The target is a TetR/AcrR family transcriptional regulator from Actinomycetes: MAGGRPRAFDSDEALDRALEMFWRQGYEGTGIADLAKAMGINPPSLYNAFGNKQVLFQKVLDHYADGPARYIREAFEQPTARAAIEQLLHGAADATTHPDHPRGCLTVQGGLACAPASAGARDELATRRAAGETALRARLEQARVEGELPDDADPDGLARYFSTIYQGLAVQAAGGASREQLHKVVDFAMCVWPSQTSI

The starting binder is a nanobody (VHH) of 121 residues: QVQLVESGGGLVQPGGSLRLSCAASGFLLKFYGMNWVRQPPGKGLEWVSGISDSGDRTTYADSVEGRFTIIRDNDKKMVYLQMTSLKTEDTAVYYCARYVSRLNLENLKHEGQGTQVTVSS

Folding the sequences together gives this model.
């Protein structure tokens, strides 16, 4: 077959190397030359495989979700919403302070504010953060329907609250907070869980 | 690309011990939780054990808990399964794997050729 070369994005190691850079330095802090070097390819090969930095970043975000952030999906496998949120937030305390990883969470550390040329990456990150809150809200709504939460519970408010805590753990970790300090924050956060009188 | 190379299997008597190894390449092991799955003769894949990316959390199938220990060495890019008190029902081809959903064990996958463990008198 003519041309049959493997694309750079077919190499998990190359994407893992790009992931580590974007996670440590953010989207704007990470240049094409440094990316190509870390990925073990030259810039023409990077452009040929991915087109541009933003498309590479989108693939890196998917890769992050399936790799270092997989604990999030696993937390939603818990049989109750309370257990899922406890596992999610304690998992975040661990993941954002992992000694062999960049500190924090890529969807936060990737960028919150940016120059106009990077608005597409910022908007992509904001969309992924919002999707996380939407997933929490859906799980909490299910918990209310199932009777785990009281009828007068507020799934929208709880989802926003726990999303705020999650993102705050990432910010705190990047700022040097210890794993133990973040687990204590999670303990406080779980105190807002609504009281049950039945079920 | 991604390669997982299992080794350390063999023939052992009931009550014996083996240590399986999994050499990982083509990805940064430190970013991934890892698992052992096995395929007994004439059966589908069974999940055996999992370990988080840092090694801080390990999980085991009920049938092997207390007998098997999963270990990782991210610097050497290795995952191990220390097996003790082996039983004939532990006979299987053993694989290491990155992606396992415990809620959907029917879709277990493996990336390597596996290593045969045979427990027989």
């Amino acid at each position: 077959m003519a041309g049959g070369r493997p694309r750079a994005f077919d190499s998990d190691e190359a994407l893992d190397r790009a992931l580590e850079m974007f996670w440590r330095q953010g989207y704007e802090g990470t240049g094409i030359a440094d990316l190509a070097k870390a990925m073990g390819i030259n810039p023409p090969s990077l452009y040929n495989a991915f087109g541009n930095k933003q498309v590479l970043f989108q693939k890196v975000l998917d890769h992050y979700a399936d790799g270092p952030a997989r604990y999030i999906r696993e937390a939603f496998e818990q049989p109750t919403a309370r257990a899922a949120i406890e596992q999610l937030l304690h998992g975040a305390a661990d993941a954002t302070t992992h000694p062999d990883h960049p500190r924090g969470c890529l969807t936060v550390q990737g960028g919150l504010a940016c120059a106009p040329a990077s608005a597409g990456a910022r908007d992509e990150l904001a969309t992924r953060r919002a999707a996380g809150e939407t997933a929490l809200r859906a799980r909490l709504e299910q918990a209310r329907v199932e009777g785990e939460l009281p009828d007068d519970a507020d799934p929208d408010g709880l989802a926003r609250y726990f999303s705020t805590i999650y993102q705050g753990l990432a910010v705190q970790a990047a700022g040097g907070a210890s794993r133990e300090q973040l687990h204590k924050v999670v303990d406080f956060a779980m105190c807002v869980w609504p009281s049950q009188t039945s079920i | 690309q991604v390669q997982l190379v299992e080794s350390g299997g063999g023939l052992v008597q009931p009550g014996g011990s083996l240590r399986l190894s999994c050499a990982a390449s083509g990805f940064l092991l430190k970013f991934y939780g890892m698992n052992w799955v096995r395929q007994p003769p004439g059966k589908g894949l069974e999940w055996v054990s999992g370990i988080s990316d840092s090694g801080d959390r390990t999980t085991y199938a009920d049938s092997v808990e207390g007998r098997f220990t999963i270990i990782r060495d991210n610097d050497k890019k290795m995952v191990y399964l220390q097996m003790t008190s082996l039983k004939t029902e532990d006979t299987a081809v053993y694989y290491c794997a990155r992606y396992v959903s415990r809620l959907n064990l029917e879709n277990l996958k493996h990336e390597g050729q596996g290593t045969q463990v045979t427990v027989s008198s």

The site is largely helical. It combines an acidic stretch (target D12, E13, D16, E20), a nonpolar patch around target L19 and P68, and a loop carrying target H98, D100 and H101. Numbering is sequential along each chain and follows no antibody scheme.

All structures and shifts in binding here come from computation, not experiment. Each variant changes the parent sequence, meaning the best binder so far.

## Variant 1: S54G and R98K

Binder S54 rests against target H98, and R98 forms a salt bridge with target D12. Predicted affinity increases, and both changes enter the parent sequence.

The G54 backbone hydrogen-bonds to target H98, K98 has no steady partner, and binder F31 gains contact with target W23. Glycine's flexibility may let the loop settle, but neither change is tested alone here.

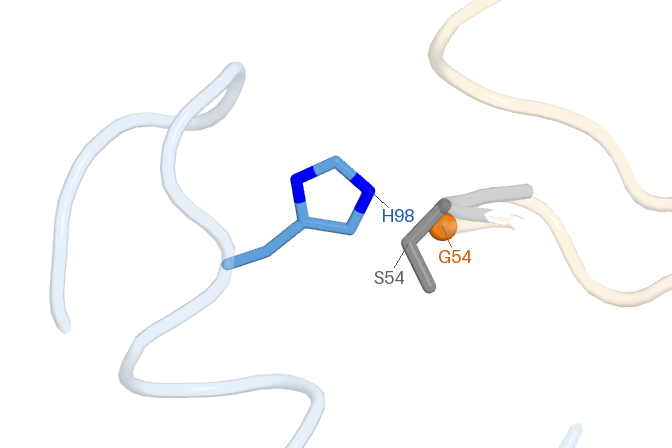
S54G beside target H98, with the old side chain gray, the new one orange and target residues blue. In every panel, a dashed line is a polar contact in that particular model; a bond that most other predictions lack is treated as absent in the text.

## Variant 2: F27N and G54A

Binder F27 grazes target E13 and D16, while G54 bonds to target H98. The variant scores far below the parent sequence and is dropped.

No reliable pose emerges, so contacts cannot explain the result.

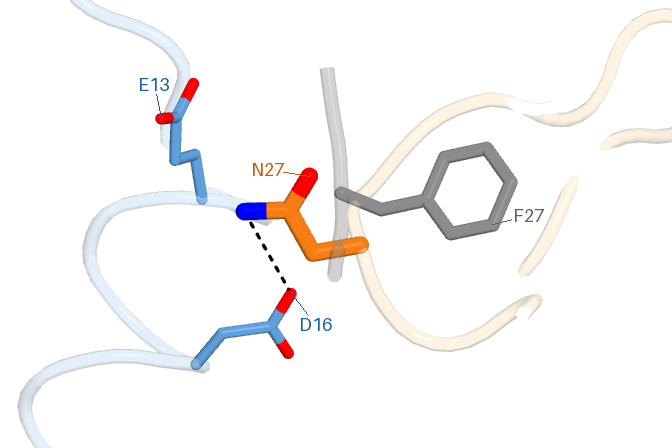
F27N near target E13 and D16.

## Variant 3: G55T and K98R

Neither G55 nor K98 has a steady target partner. The pair is predicted to boost binding, and both changes carry forward.

The pose shifts: T55 lies against target Y71, G91 and D94, R98 regains its salt bridge to target D12, and G54 loses its hydrogen bond. Added packing and restored charge pairing may both contribute.

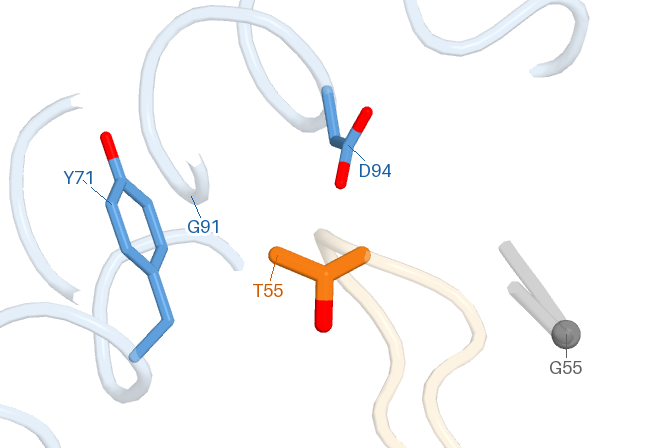
G55T with target Y71, G91 and D94, the old binder laid onto the new pose.

## Variant 4: G26Y and Y32L

Binder G26 shares a backbone hydrogen bond with target E13, and Y32 hydrogen-bonds to target D16 and H63. Predicted affinity decreases sharply, so the parent sequence stays.

The binder cannot be placed with confidence. Losing Y32's ring and hydroxyl is one plausible cause, and losing glycine's flexibility another.

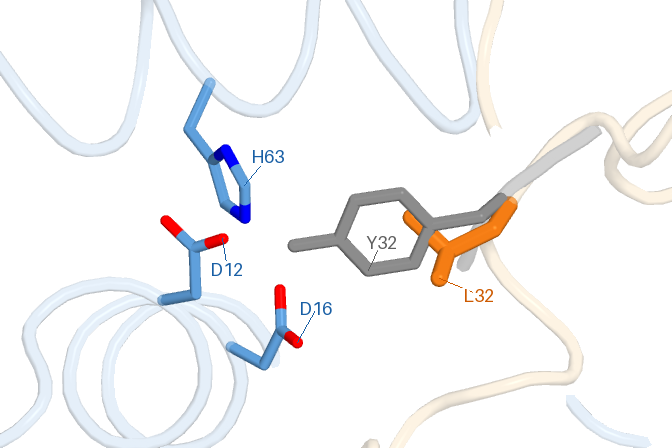
Y32L with target D12, D16 and H63, the variant laid onto the earlier pose.

## Variant 5: D53S

Binder D53 only brushes target G67, P68, H98 and H101. The change is expected to help and joins the parent sequence.

S53 hydrogen-bonds to the backbone of target G67. A small, neutral hydroxyl probably suits this spot better than a carboxylate, which is costly to strip of water.

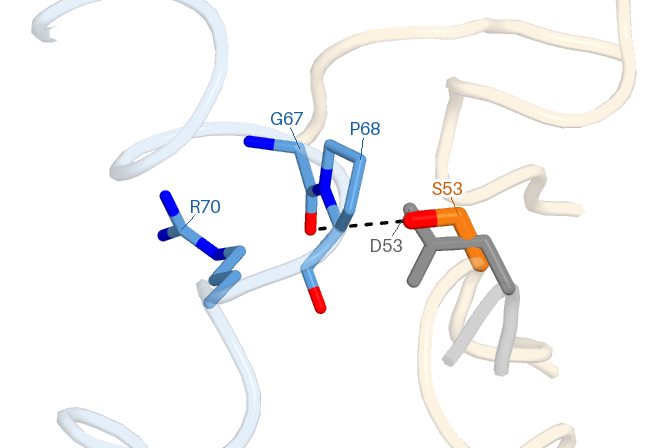
D53S beside target G67, P68 and R70.

## Variant 6: F31W

Binder F31 nestles among target D16, L19, E20, W23, P68 and H101. Tryptophan scores below phenylalanine and is set aside.

W31 keeps those neighbors, reaches target P102 and bonds to the target D16 backbone, but binder K30 loses its packing against target D100. The larger ring may disturb the surrounding fit despite its extra contacts.

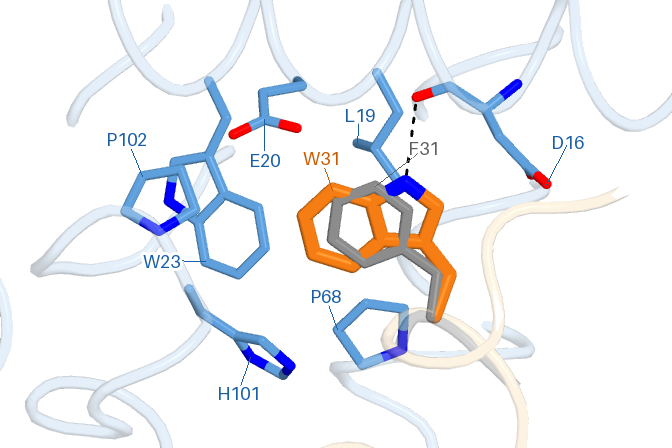
F31W among target D16, L19, E20, W23, P68, H101 and P102.

## Variant 7: G54M and R98Y

Binder G54 lightly touches target P68, D94, A95, H98 and H101, while R98 pairs with target D12. These changes are predicted to diminish binding greatly and are discarded.

M54 reaches target W23, P68, Y71, A95 and H101, whereas Y98 finds no steady partner. The lost salt bridge, crowding by methionine, or both could be responsible.

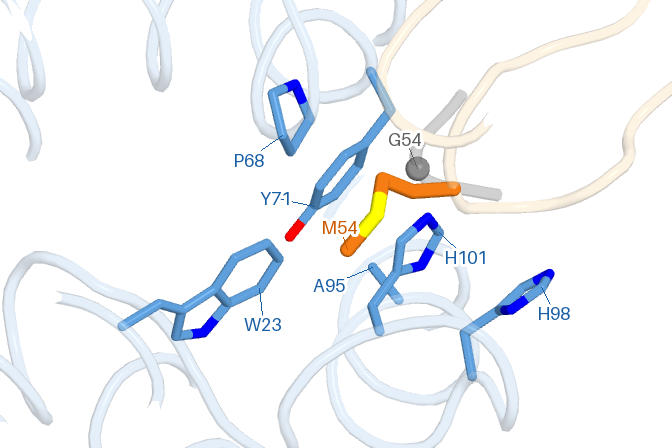
G54M among target W23, P68, Y71, A95, H98 and H101.

## Variant 8: G54S

Binder G54 has only glancing contacts, including target P68 and A95. Predicted affinity is essentially unchanged, and glycine stays.

S54 contacts both residues and hydrogen-bonds to the target P68 backbone. Either small residue seems acceptable in this setting, which cautions against crediting glycine for variant 1.

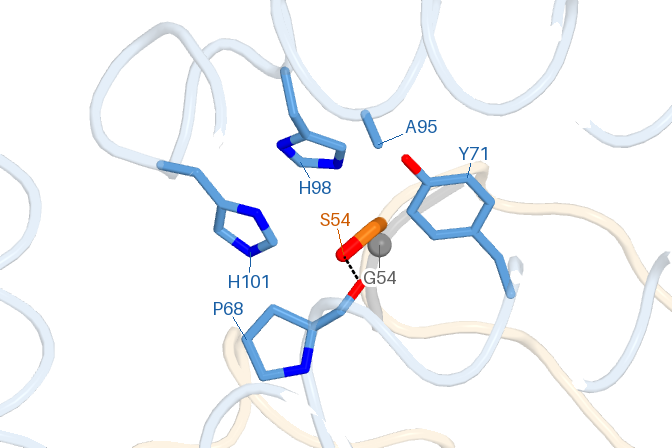
G54S near target P68, Y71, A95, H98 and H101.

## Variant 9: F31T

Binder F31 occupies the patch that includes target L19, W23 and P68. Threonine is expected to hurt, so F31 remains.

T31 touches target D16, H63 and P68 but gives up L19, E20, W23 and H101. With tryptophan also disfavored, phenylalanine appears well sized for this space.

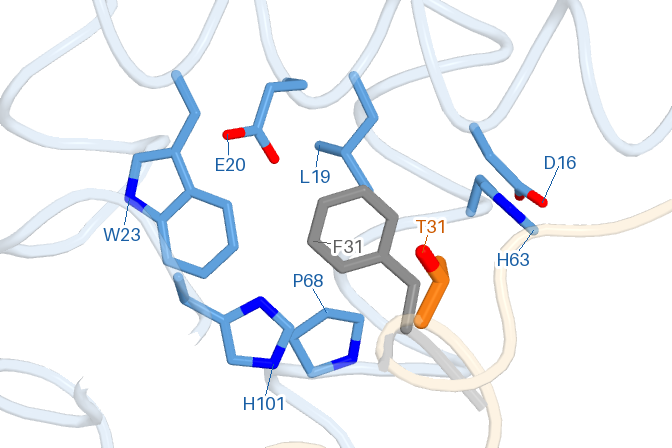
F31T among target D16, L19, E20, W23, H63, P68 and H101.

## Variant 10: G26L and F27Y

Binder G26 skims target D10, D12 and E13, and F27 skims target D12, E13 and D16. Predicted affinity decreases, and neither change is kept.

L26 has no steady contact, Y27 remains peripheral, and binder Q1 loses its backbone bond to target D10. An altered loop shape may be the cost.

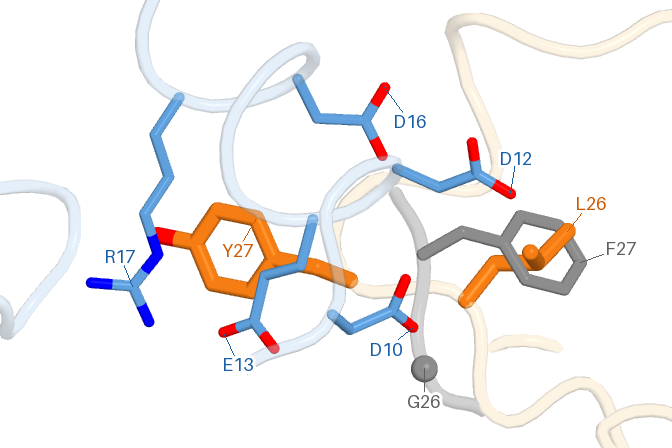
G26L and F27Y near target D10, D12, E13, D16 and R17.

## Variant 11: Y32L and R98K

Binder Y32 bonds to target D16 and leans on target H63, while R98 pairs with target D12. The variant scores far below the parent sequence, which is retained.

K98 preserves the salt bridge, but L32 merely grazes target D66. This suggests that losing tyrosine is the larger problem, although the changes are not separated.

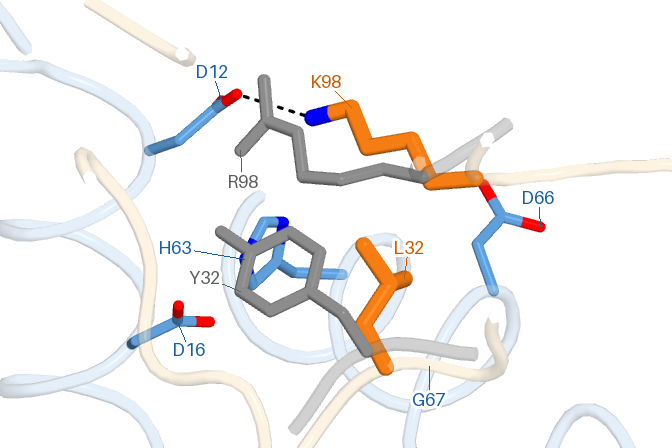
Y32L and R98K with target D12, D16, H63, D66 and G67.

## Variant 12: R57S and Y99W

Binder R57 rests on target Q87, and Y99 now has no steady contact. Predicted binding holds about level, and the parent sequence stands.

Neither S57 nor W99 engages the target steadily, suggesting that these positions contribute little in this pose.

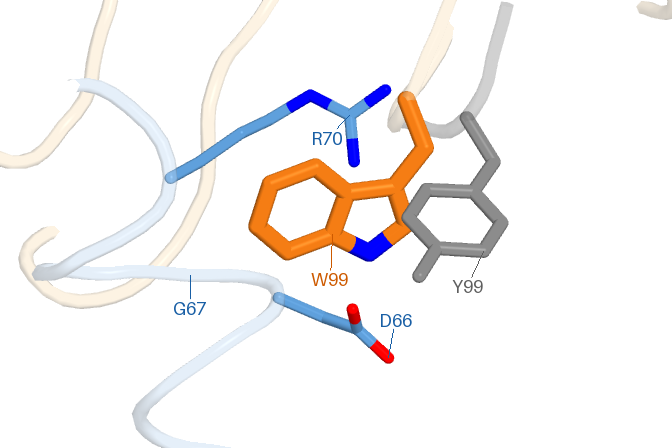
Y99W near target D66, G67 and R70.

## Variant 13: S53Q

Binder S53 hydrogen-bonds to the target G67 backbone. Glutamine is predicted to diminish binding and is not adopted.

Q53 keeps that bond and adds packing against target G67 and P68, so contacts alone do not explain the decline. Immobilizing a longer side chain may cost more than it returns.

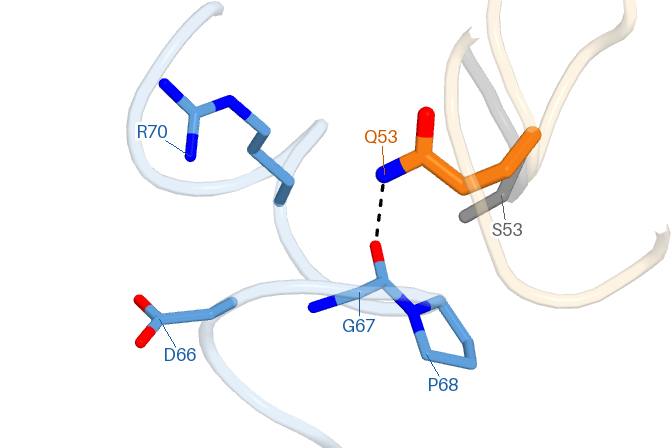
S53Q beside target D66, G67, P68 and R70.

## Variant 14: G26R and S52I

Binder G26 lies loosely beside target D10, D12 and E13, and S52 brushes target E74. The pair is expected to hurt and is left behind.

R26 contacts target D10 and bonds backbone to backbone with target E13, while I52 stays marginal. Binder Q1, V2 and K30 lose contacts, which may outweigh the gains.

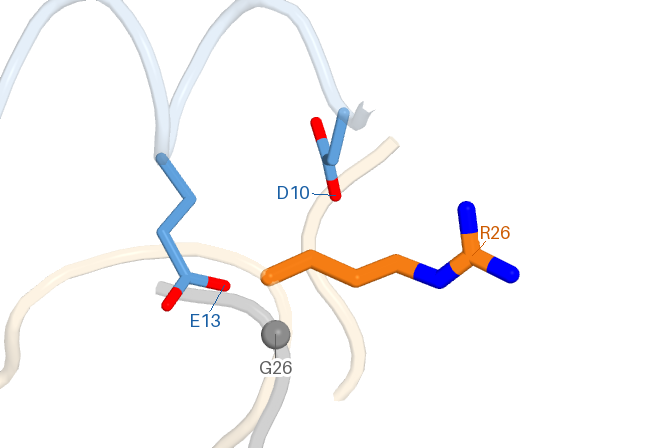
G26R beside target D10 and E13.

## Variant 15: Y32H and S53Y

Binder Y32 engages target D16 and H63, and S53 bonds to target G67. Predicted affinity decreases steeply, leaving the parent sequence in place.

H32 holds target D16 but loses H63. Y53 trades target G67 for P68 and H101, while binder K30 loses its hold on that histidine. The bulky tyrosine may displace K30, though either change could matter.

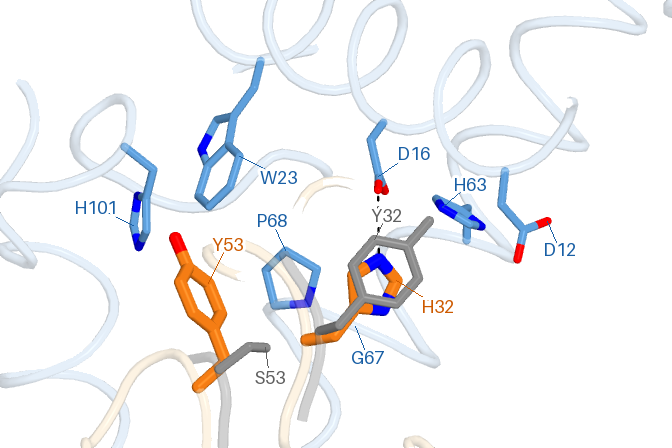
Y32H and S53Y with target D16, H63, G67, P68 and H101.

## Variant 16: G26V and K30F

Binder G26 sits lightly against target D10, D12 and E13. K30 forms a salt bridge with target E20 and hydrogen-bonds to target D100 and H101. The variant scores far below the parent sequence and is rejected.

There is no trustworthy pose to inspect. Phenylalanine cannot replace lysine's charge pairing, a likely liability, but valine may contribute too.

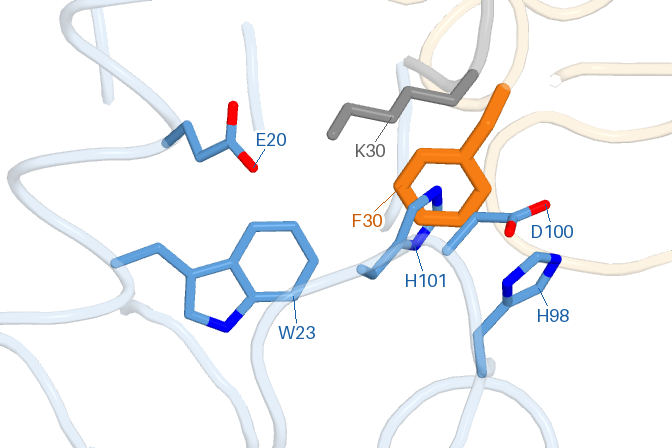
K30F with target E20, W23, H98, D100 and H101, the variant laid onto the earlier pose.

## The resulting design

The best design overall is variant 5: QVQLVESGGGLVQPGGSLRLSCAASGFLLKFYGMNWVRQPPGKGLEWVSGISSGTDRTTYADSVEGRFTIIRDNDKKMVYLQMTSLKTEDTAVYYCARYVSRLNLENLKHEGQGTQVTVSS

It carries D53S, S54G and G55T, scores far above the start, and has a confidently modelled interface.

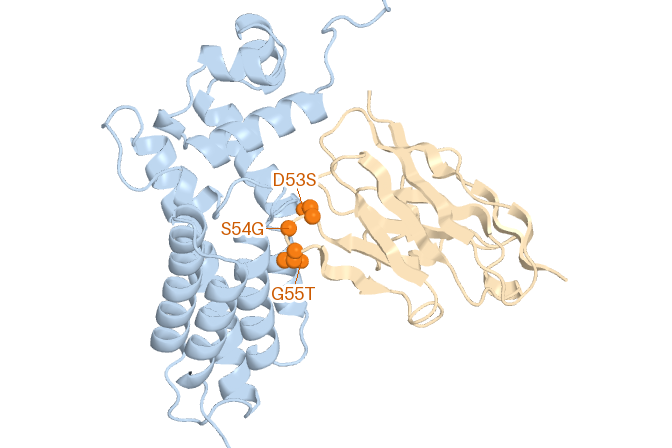
The final complex, with the target pale blue, the binder pale orange and side chains that differ from the start as orange spheres.

## What this target wants

The predictions favor a binder that meets the acidic stretch with positive charges and a hydrogen-bond donor: K30 for target E20, R98 for target D12, and Y32 for target D16. Binder L28 packs along the same helix, and F31 fills the nonpolar patch better than a larger or smaller residue.

In the binder's second recognition loop, they favor compact residues: serine at 53 to reach the target G67 backbone, glycine or serine at 54, and probably threonine at 55 against target Y71, G91 and D94.

They disfavor acidic or long side chains at binder position 53. Replacing binder G26, K30 or Y32, adding bulk at 54, or removing the charge at 98 also looks risky, although that evidence comes from paired changes. Extra contacts alone are a poor guide to predicted affinity, especially when they disturb existing ones.